The binder covers a surface of the DUF5348 domain-containing protein from Chloroflexi bacterium RBG_16_50_9 that is built mainly from β-strands, with aromatic side chains lying among charged ones. It is a 77-residue minibinder that meets this surface chiefly through helices 3 and 4. All structures and changes in binding described here are computed, not measured.

Target sequence: MNNLMVKCYSGYTNAEEPRSFEWGGVTREVTDVLSVWQEPGGRHFKVRTEDNKYFELCYNETEERWSLIG

Starting binder sequence: NPLTRKEARERAKRVRDEILKTGKASVKVILEAIRAAVEASPSEYLRSAFEFVKKSSDEDDPEMFVSVLDSVIEELQ

Predicted structure:
């Protein structure tokens, strides 16, 4: 199962930026969203976490699922 | 012939230090260092770091690459 557990900011405009995610047995807190863009497979986010690590996340709008790209 | 864990860590340090010295990063050079790290000491995080850099550009912020390499070095401790 490639479903990434992601908590997002909530709001009436449905601002869907990731706030934190669980990966590698660790909850990772997002401190910065560096870029957001659209690809055929979904909306992509390049993020930096509290421990100064970088990740690319994808939200697949059709499947309504998050995944880790890298 | 794969590097040892220690040799892979030293390679990552040299690449990081060169970025700090020159202010310039090469995705190709960074990927080679991370791939060597994955081969020396496979981990879920090192593979993730490889994929992250693979989608990056030489024009991305050099501080980002330094931070990625710092995290690779830490993983190889």
């Amino acid at each position: 199962m490639n479903n990434l557990m992601v908590k997002c900011y909530s709001g009436y405009t449905n601002a869907e930026e990731p706030r934190s995610f669980e990966w590698g047995g660790v909850t990772r807190e997002v401190t910065d969203v560096l870029s957001v863009w659209q690809e055929p497979g979904g909306r992509h986010f390049k993020v930096r976490t509290e421990d100064n690590k970088y990740f690319e996340l994808c939200y697949n709008e059709t499947e309504e699922r998050w995944s880790l790209i890298g | 012939n794969p590097l040892t864990r220690k040799e892979a860590r030293e390679r990552a340090k040299r690449v990081r230090d060169e970025i700090l010295k020159t202010g310039k990063a090469s995705v190709k050079v960074i990927l080679e260092a991370i791939r060597a790290a994955v081969e020396a000491s496979p981990s879920e995080y090192l593979r993730s770091a490889f994929e992250f850099v693979k989608k990056s550009s030489d024009e991305d912020d050099p501080e980002m690459f330094v931070s990625v390499l710092d995290s690779v070095i830490e993983e190889l401790q």

Each candidate is made by editing the baseline, the best binder so far, and is compared with it.

## Candidate 1

Within the binder, Lys55Phe/Asp60Glu/Ser71Pro greatly decreases predicted affinity. Lys55 in helix 3 gives up salt bridges to target Glu39 and Glu56, and loop residue 60 trades its bridge to target Lys46 for a place near the like-charged target Asp51. The binder docks differently, with Pro71 against target Trp23. Lost charge pairing and a proline in helix 4 could both contribute. The edits are dropped.

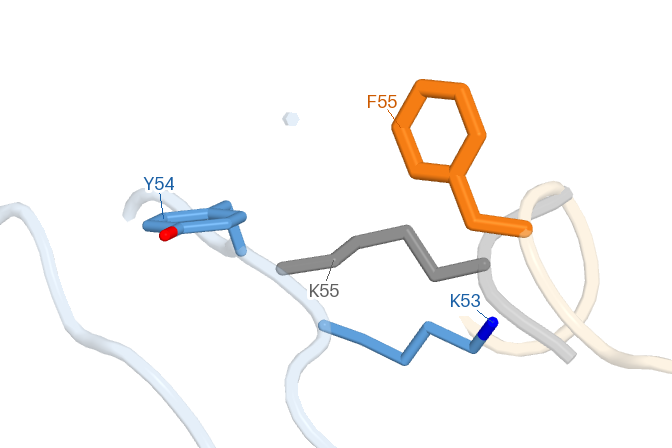
Lys55Phe near target Lys53 and Tyr54, with the old binder laid onto the new pose; the old side chain is gray, the new one orange and target residues blue. Throughout, dashed lines are the polar contacts of just the one model drawn; the text goes by what most predictions agree on, which may be fewer bonds.

## Candidate 2

With Arg5Lys/Tyr45Asp/Ser48Asn, predicted binding stays about where it was. In helix 3, Tyr45 originally rests against target Trp23, Lys53 and Phe55, and Ser48 against target Trp23 and Gly70. Their polar replacements both hydrogen-bond to target Asn52 in a different pose, which may offset the lost packing. Binder position 5 makes no lasting contact. The baseline is unchanged.

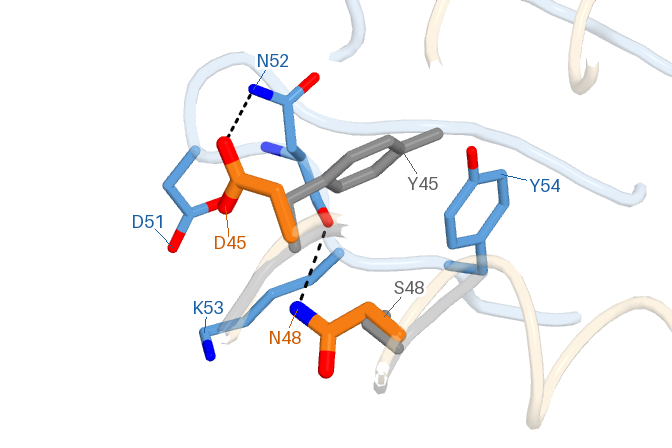
Ser48Asn and Tyr45Asp near target Asn52, Lys53 and Tyr54, with the old binder laid onto the new pose.

## Candidate 3

Val29Glu/Glu51Tyr is a probable improvement in modelled binding. Glu51 in helix 3 only grazes target Ile69 and Gly70, whereas the tyrosine packs against them. Binder Phe52 also gains target Leu34, and Ser48 moves from target Trp23 to Phe55 and the Tyr54 backbone. Position 29 in helix 2 has no steady contact, but the two edits are not separated here. Both are carried forward.

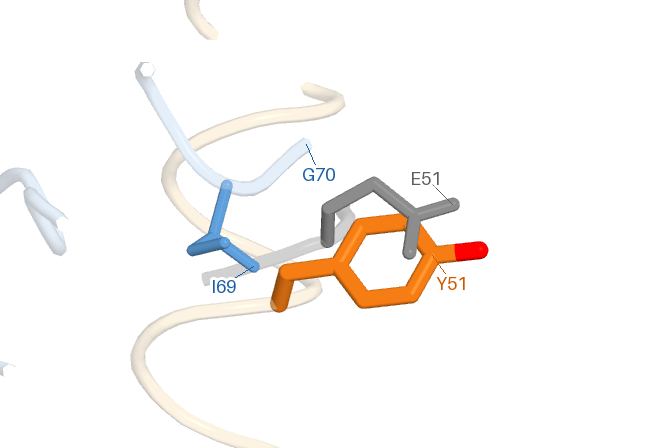
Glu51Tyr beside target Ile69 and Gly70.

## Candidate 4

The computed verdict on Tyr45Ile/Lys55Ala/Glu75Gln is that it strongly destabilizes binding. The edits remove the Tyr45 ring, its hydrogen bond to the target Tyr54 backbone, and the salt bridges from Lys55 to target Glu39 and Glu56 and from Glu75 to target Lys53. No reliable pose emerges, so the new contacts are unknown, and the candidate is set aside.

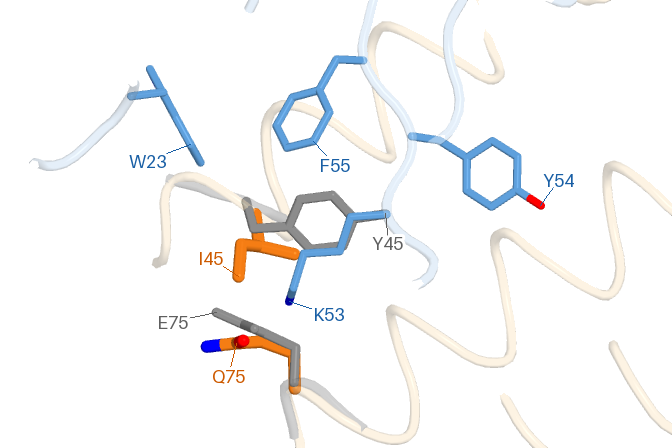
Tyr45Ile and Glu75Gln laid onto the earlier pose, near target Trp23, Lys53, Tyr54 and Phe55.

## Candidate 5

With Ser56Asp/Val68Asn included, the binder is expected to fall far short of the baseline. Loop residue Ser56 normally hydrogen-bonds to target Lys46, while Val68 in helix 4 lies against target Tyr54. Aspartate could in principle pair with the lysine, whereas a polar amide may suit the ring poorly, but the variant cannot be placed with confidence. Neither edit is kept.

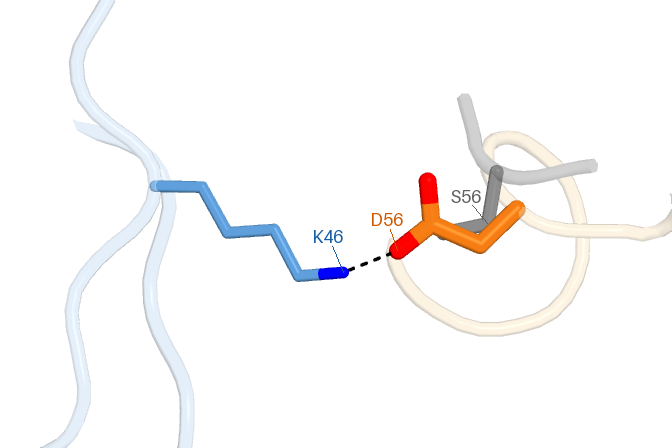
Ser56Asp beside target Lys46.

## Candidate 6

Modelling places Glu44Pro/Tyr45Met far below the baseline. Both original residues lean on target Trp23, and Tyr45 also reaches target Lys53, Tyr54 and Phe55. Methionine lacks the ring and hydroxyl, and proline may disturb helix 3, although the docking is too uncertain to confirm either effect. The baseline stands.

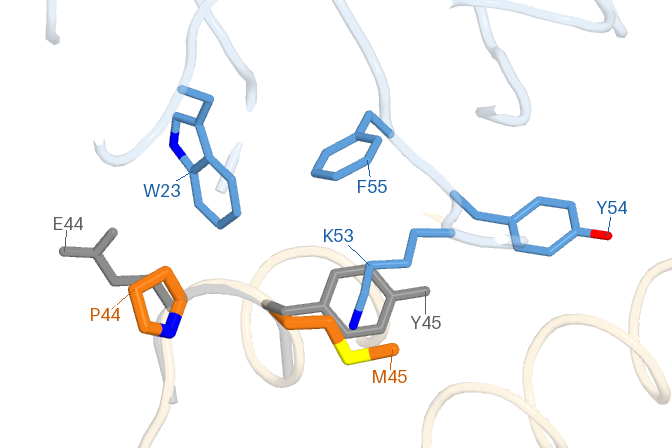
Tyr45Met and Glu44Pro laid onto the earlier pose, near target Trp23, Lys53, Tyr54 and Phe55.

## Candidate 7

The Tyr45Met/Phe52Gly change sharply lowers the binder's predicted affinity. Phe52 in helix 3 sits among target Leu34, Lys46, Tyr54 and Phe55, and glycine has no side chain to fill that space. Losing this ring along with that of Tyr45 probably strips out much of the interface core. The variant has no dependable pose and is discarded.

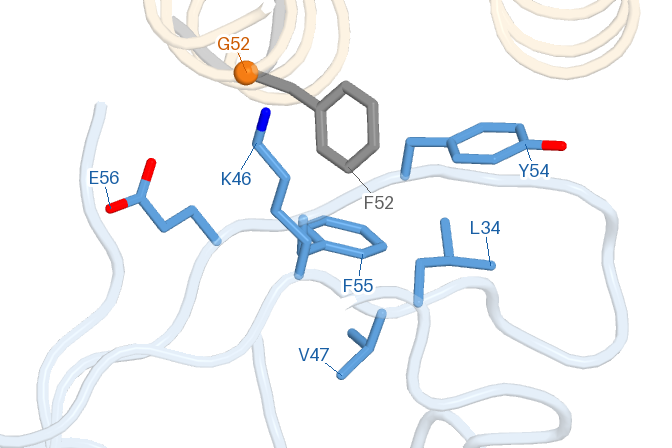
Phe52Gly laid onto the earlier pose, among target Leu34, Lys46, Tyr54 and Phe55.

## Candidate 8

If Asp61Glu is made, computed binding stays essentially put. This binder loop position has no steady target contact with either residue, and the edit conserves the charge, which plausibly explains the indifference. It is not adopted.

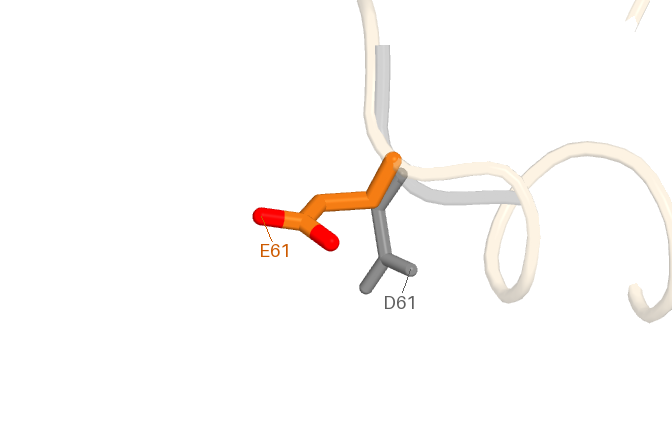
Asp61Glu, with no target residue close enough to be drawn.

## Candidate 9

For Ser71Asn, the prediction is a probable improvement. Serine in helix 4 only brushes target Asn52 and Tyr54, whereas the longer asparagine hydrogen-bonds to the Asn52 backbone. The pose shifts: binder Tyr45 and Ser48 lose their bonds to the target Tyr54 backbone, while Phe52 and Lys55 gain packing with target Gly70 and Ile69, respectively. The benefit may come from the new bond, the repacking or both. This candidate becomes the baseline.

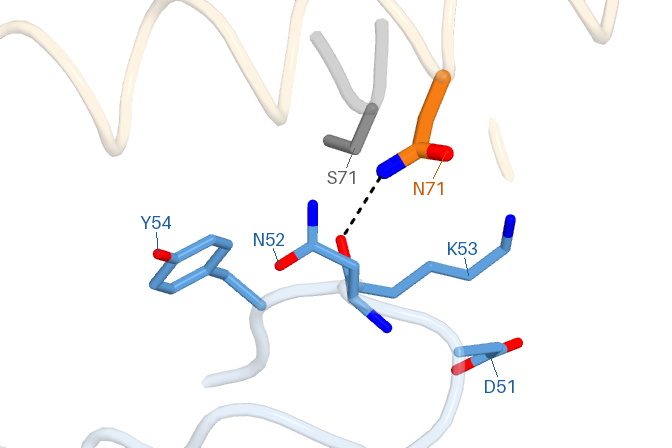
Ser71Asn beside target Asp51, Asn52, Lys53 and Tyr54.

## Candidate 10

Phe52Tyr/Val68Asn is computed to be strongly destabilizing for binding. Both original side chains press on target Tyr54, and both replacements bring polar groups into this largely nonpolar contact. Burying such groups without partners may be costly, though no trustworthy pose is available to show it. The edits are rejected.

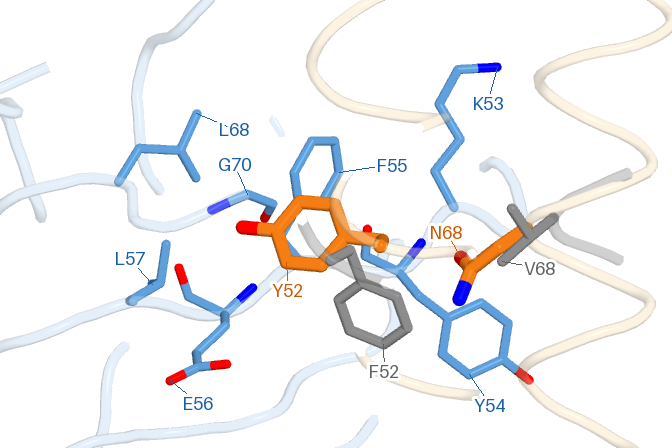
Phe52Tyr and Val68Asn laid onto the earlier pose, near target Tyr54, Phe55 and Gly70.

## Candidate 11

Carrying Ser48Val/Ala49Leu/Lys55His, the binder is predicted to outbind the baseline. All three lie in helix 3. Where Ser48 touched target Trp23, Val48 meets the hydrophobic target Phe55 and Leu68. Leu49 only skims target Tyr54. His55 forgoes the lysine's salt bridges but packs against target Trp37 and hydrogen-bonds to target Glu56 and, through the backbone, Lys46.

Elsewhere, binder Glu44 gains a hydrogen bond to target Trp23, Tyr45 recovers its bond to the target Tyr54 backbone, and Asp60 loses its bridge to target Lys46. Better packing may outweigh the lost ion pairs, but no single edit can be credited. All three are carried forward.

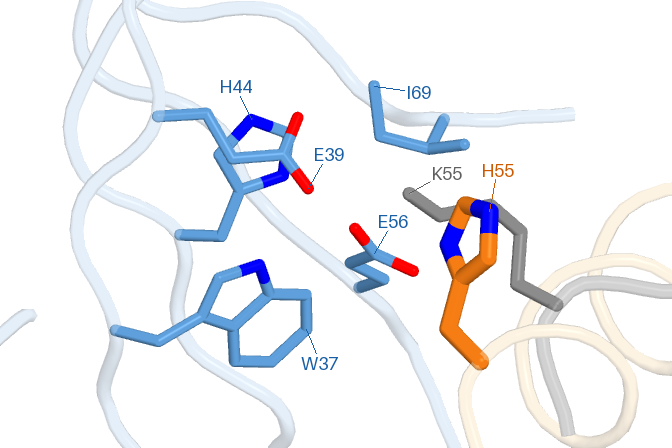
Lys55His near target Trp37, Glu39 and Glu56.

## Candidate 12

The calculation puts Tyr51Glu about level with the baseline. The restored glutamate lies against target Ile69 and Gly70, as the tyrosine does. This suggests that a ring is not required here in the present design, and it cautions against crediting tyrosine alone for candidate 3. Tyr51 is retained.

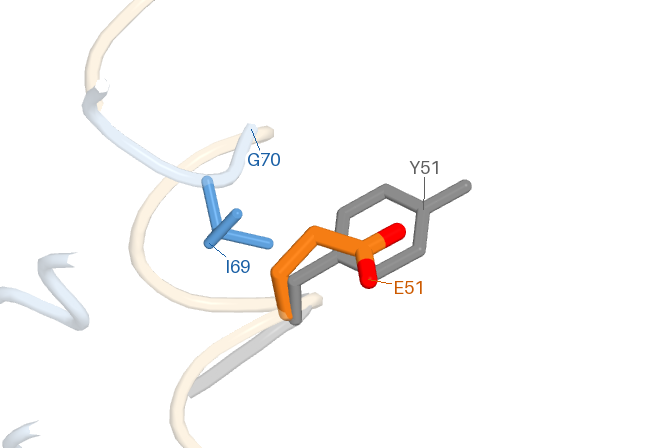
Tyr51Glu beside target Ile69 and Gly70.

## Candidate 13

Introducing Phe52Tyr/Glu74Pro greatly reduces expected affinity. Binder Glu74 has no steady target contact, but proline could distort helix 4. The added hydroxyl at position 52 may also fit poorly among target Leu34, Lys46, Tyr54 and Phe55. The binding mode is unresolved, and neither edit is kept.

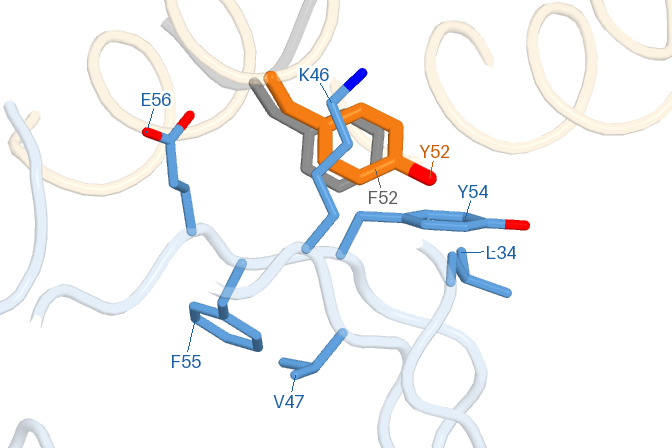
Phe52Tyr among target Leu34, Lys46, Tyr54 and Phe55.

## Candidate 14

When Lys13Glu/Tyr45Phe/Val48Ser is made, predicted binding goes down. Phe45 keeps the packing with target Trp23, Lys53 and Phe55 but loses the hydrogen bond to the Tyr54 backbone. Ser48 holds target Leu68 and bonds to the Ile69 backbone, yet leaves Phe55. Binder Ser67 also loses its bond to target Tyr54, while position 13 stays out of contact. The missing tyrosine hydroxyl and the less hydrophobic residue 48 are both plausible causes. The baseline remains.

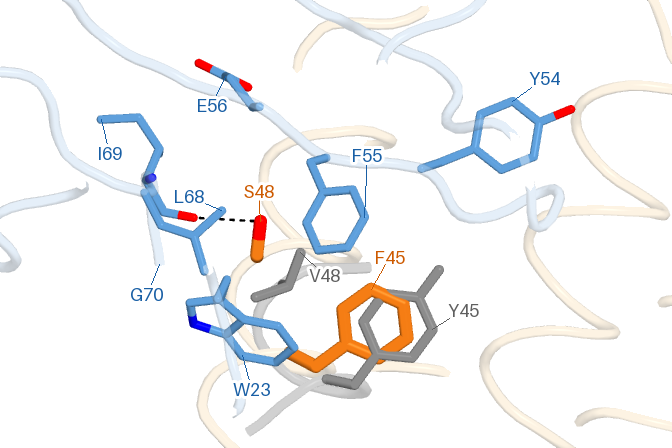
Tyr45Phe and Val48Ser near target Trp23, Tyr54, Phe55, Leu68 and Ile69.

## Candidate 15

Glu44Arg/Phe52Tyr/Asn71Arg is modelled as a probable impairment, and a large one. Long, positive side chains replace the hydrogen-bonding partners of target Trp23 and Asn52, and the ring at binder position 52 again acquires a hydroxyl. Any of these could be responsible, since no credible docking is obtained. The candidate is dropped.

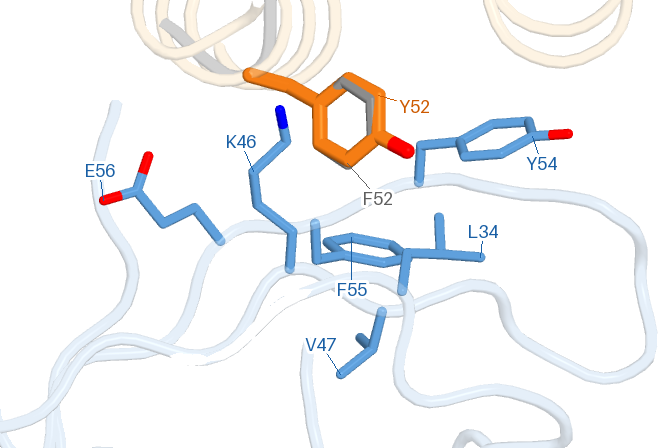
Phe52Tyr laid onto the earlier pose, among target Leu34, Lys46, Tyr54 and Phe55.

## Candidate 16

The predicted verdict on Glu74Arg is roughly neutral for binding. Neither side chain engages the target consistently from this helix 4 position, which is probably why even a charge reversal is tolerated. Glu74 stays.

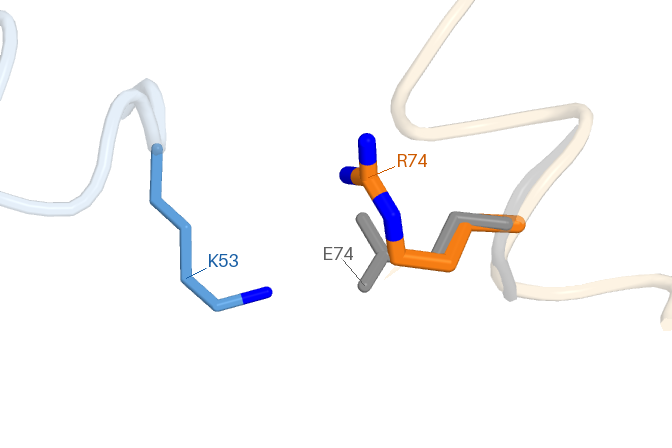
Glu74Arg near target Lys53.

## Candidate 17

With Tyr45Val/Leu49Met/Tyr51Phe in place, the binder is expected to underperform the baseline by a wide margin. Valine is probably too short to span target Trp23, Lys53 and Phe55 as Tyr45 does. Leu49 makes only a glancing contact and position 51 has tolerated glutamate, so suspicion falls on position 45, although that edit is not isolated and the pose is uncertain. None is retained.

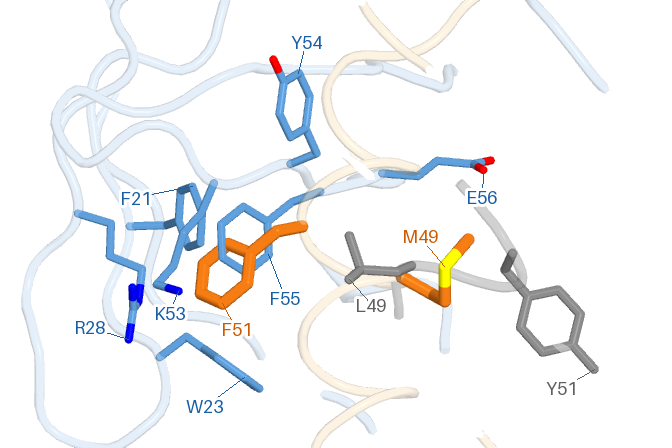
Tyr51Phe and Leu49Met laid onto the earlier pose, with target Trp23, Lys53, Tyr54 and Phe55.

## Candidate 18

Computed binding for Glu44Asn/Leu49Gln/Met64Tyr lies far below that of the baseline. The edits shorten a partner of target Trp23, put a polar group near target Tyr54, and replace the flexible helix 4 methionine resting on that tyrosine with a bulky ring. Crowding or lost packing may be involved, but the new contacts cannot be assigned. The baseline is kept.

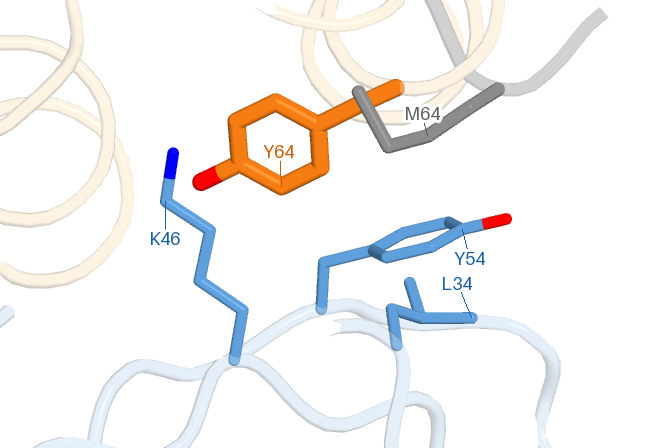
Met64Tyr near target Leu34, Lys46 and Tyr54.

## Final design

The best design is candidate 11, which carries Val29Glu/Ser48Val/Ala49Leu/Glu51Tyr/Lys55His/Ser71Asn. It is predicted to bind far better than the starting binder, and its interface is modelled with confidence.

Final binder sequence: NPLTRKEARERAKRVRDEILKTGKASVKEILEAIRAAVEASPSEYLRVLFYFVKHSSDEDDPEMFVSVLDNVIEELQ

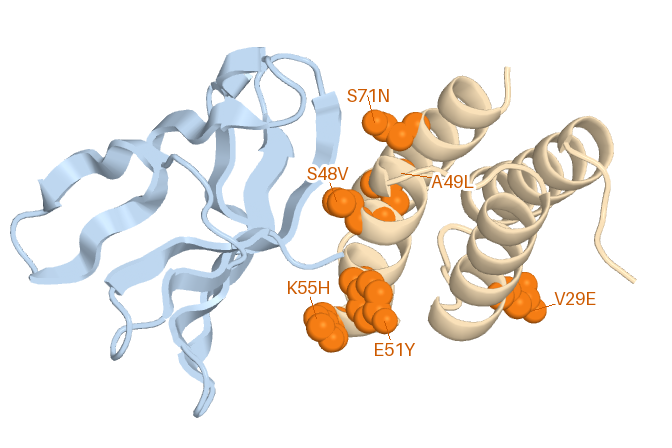
The final complex, with the target pale blue, the binder pale orange and the side chains that differ from the start as orange spheres.

## What the target wants from a binder

The predictions favor a helix 3 that lays aromatic and aliphatic side chains across the target's strands. Binder Tyr45 spans target Trp23, Lys53 and Phe55 and bonds to the Tyr54 backbone, while Phe52 fills the space among target Leu34, Lys46, Tyr54 and Phe55. A small hydrophobic residue at 48, facing target Phe55 and Leu68, and a histidine at 55, facing target Trp37 and Glu56, are favored as a set with Leu49.

On helix 4, the models favor nonpolar Met64 and Val68 against target Tyr54, with an asparagine at 71 to reach the target Asn52 backbone, the only gain traced to a single edit. Binder Glu44, Ser56 and Ser67 add further hydrogen bonds. Positions 51, 61 and 74 accept the single edits tried.

The predictions argue against removing the ring at 45 or 52, adding a hydroxyl at 52, placing a polar residue at 68, or putting proline in the contacting helices. These warnings all rest on combined edits, and one candidate with aspartate at 45 holds level in a different pose, so they apply chiefly to this binding mode.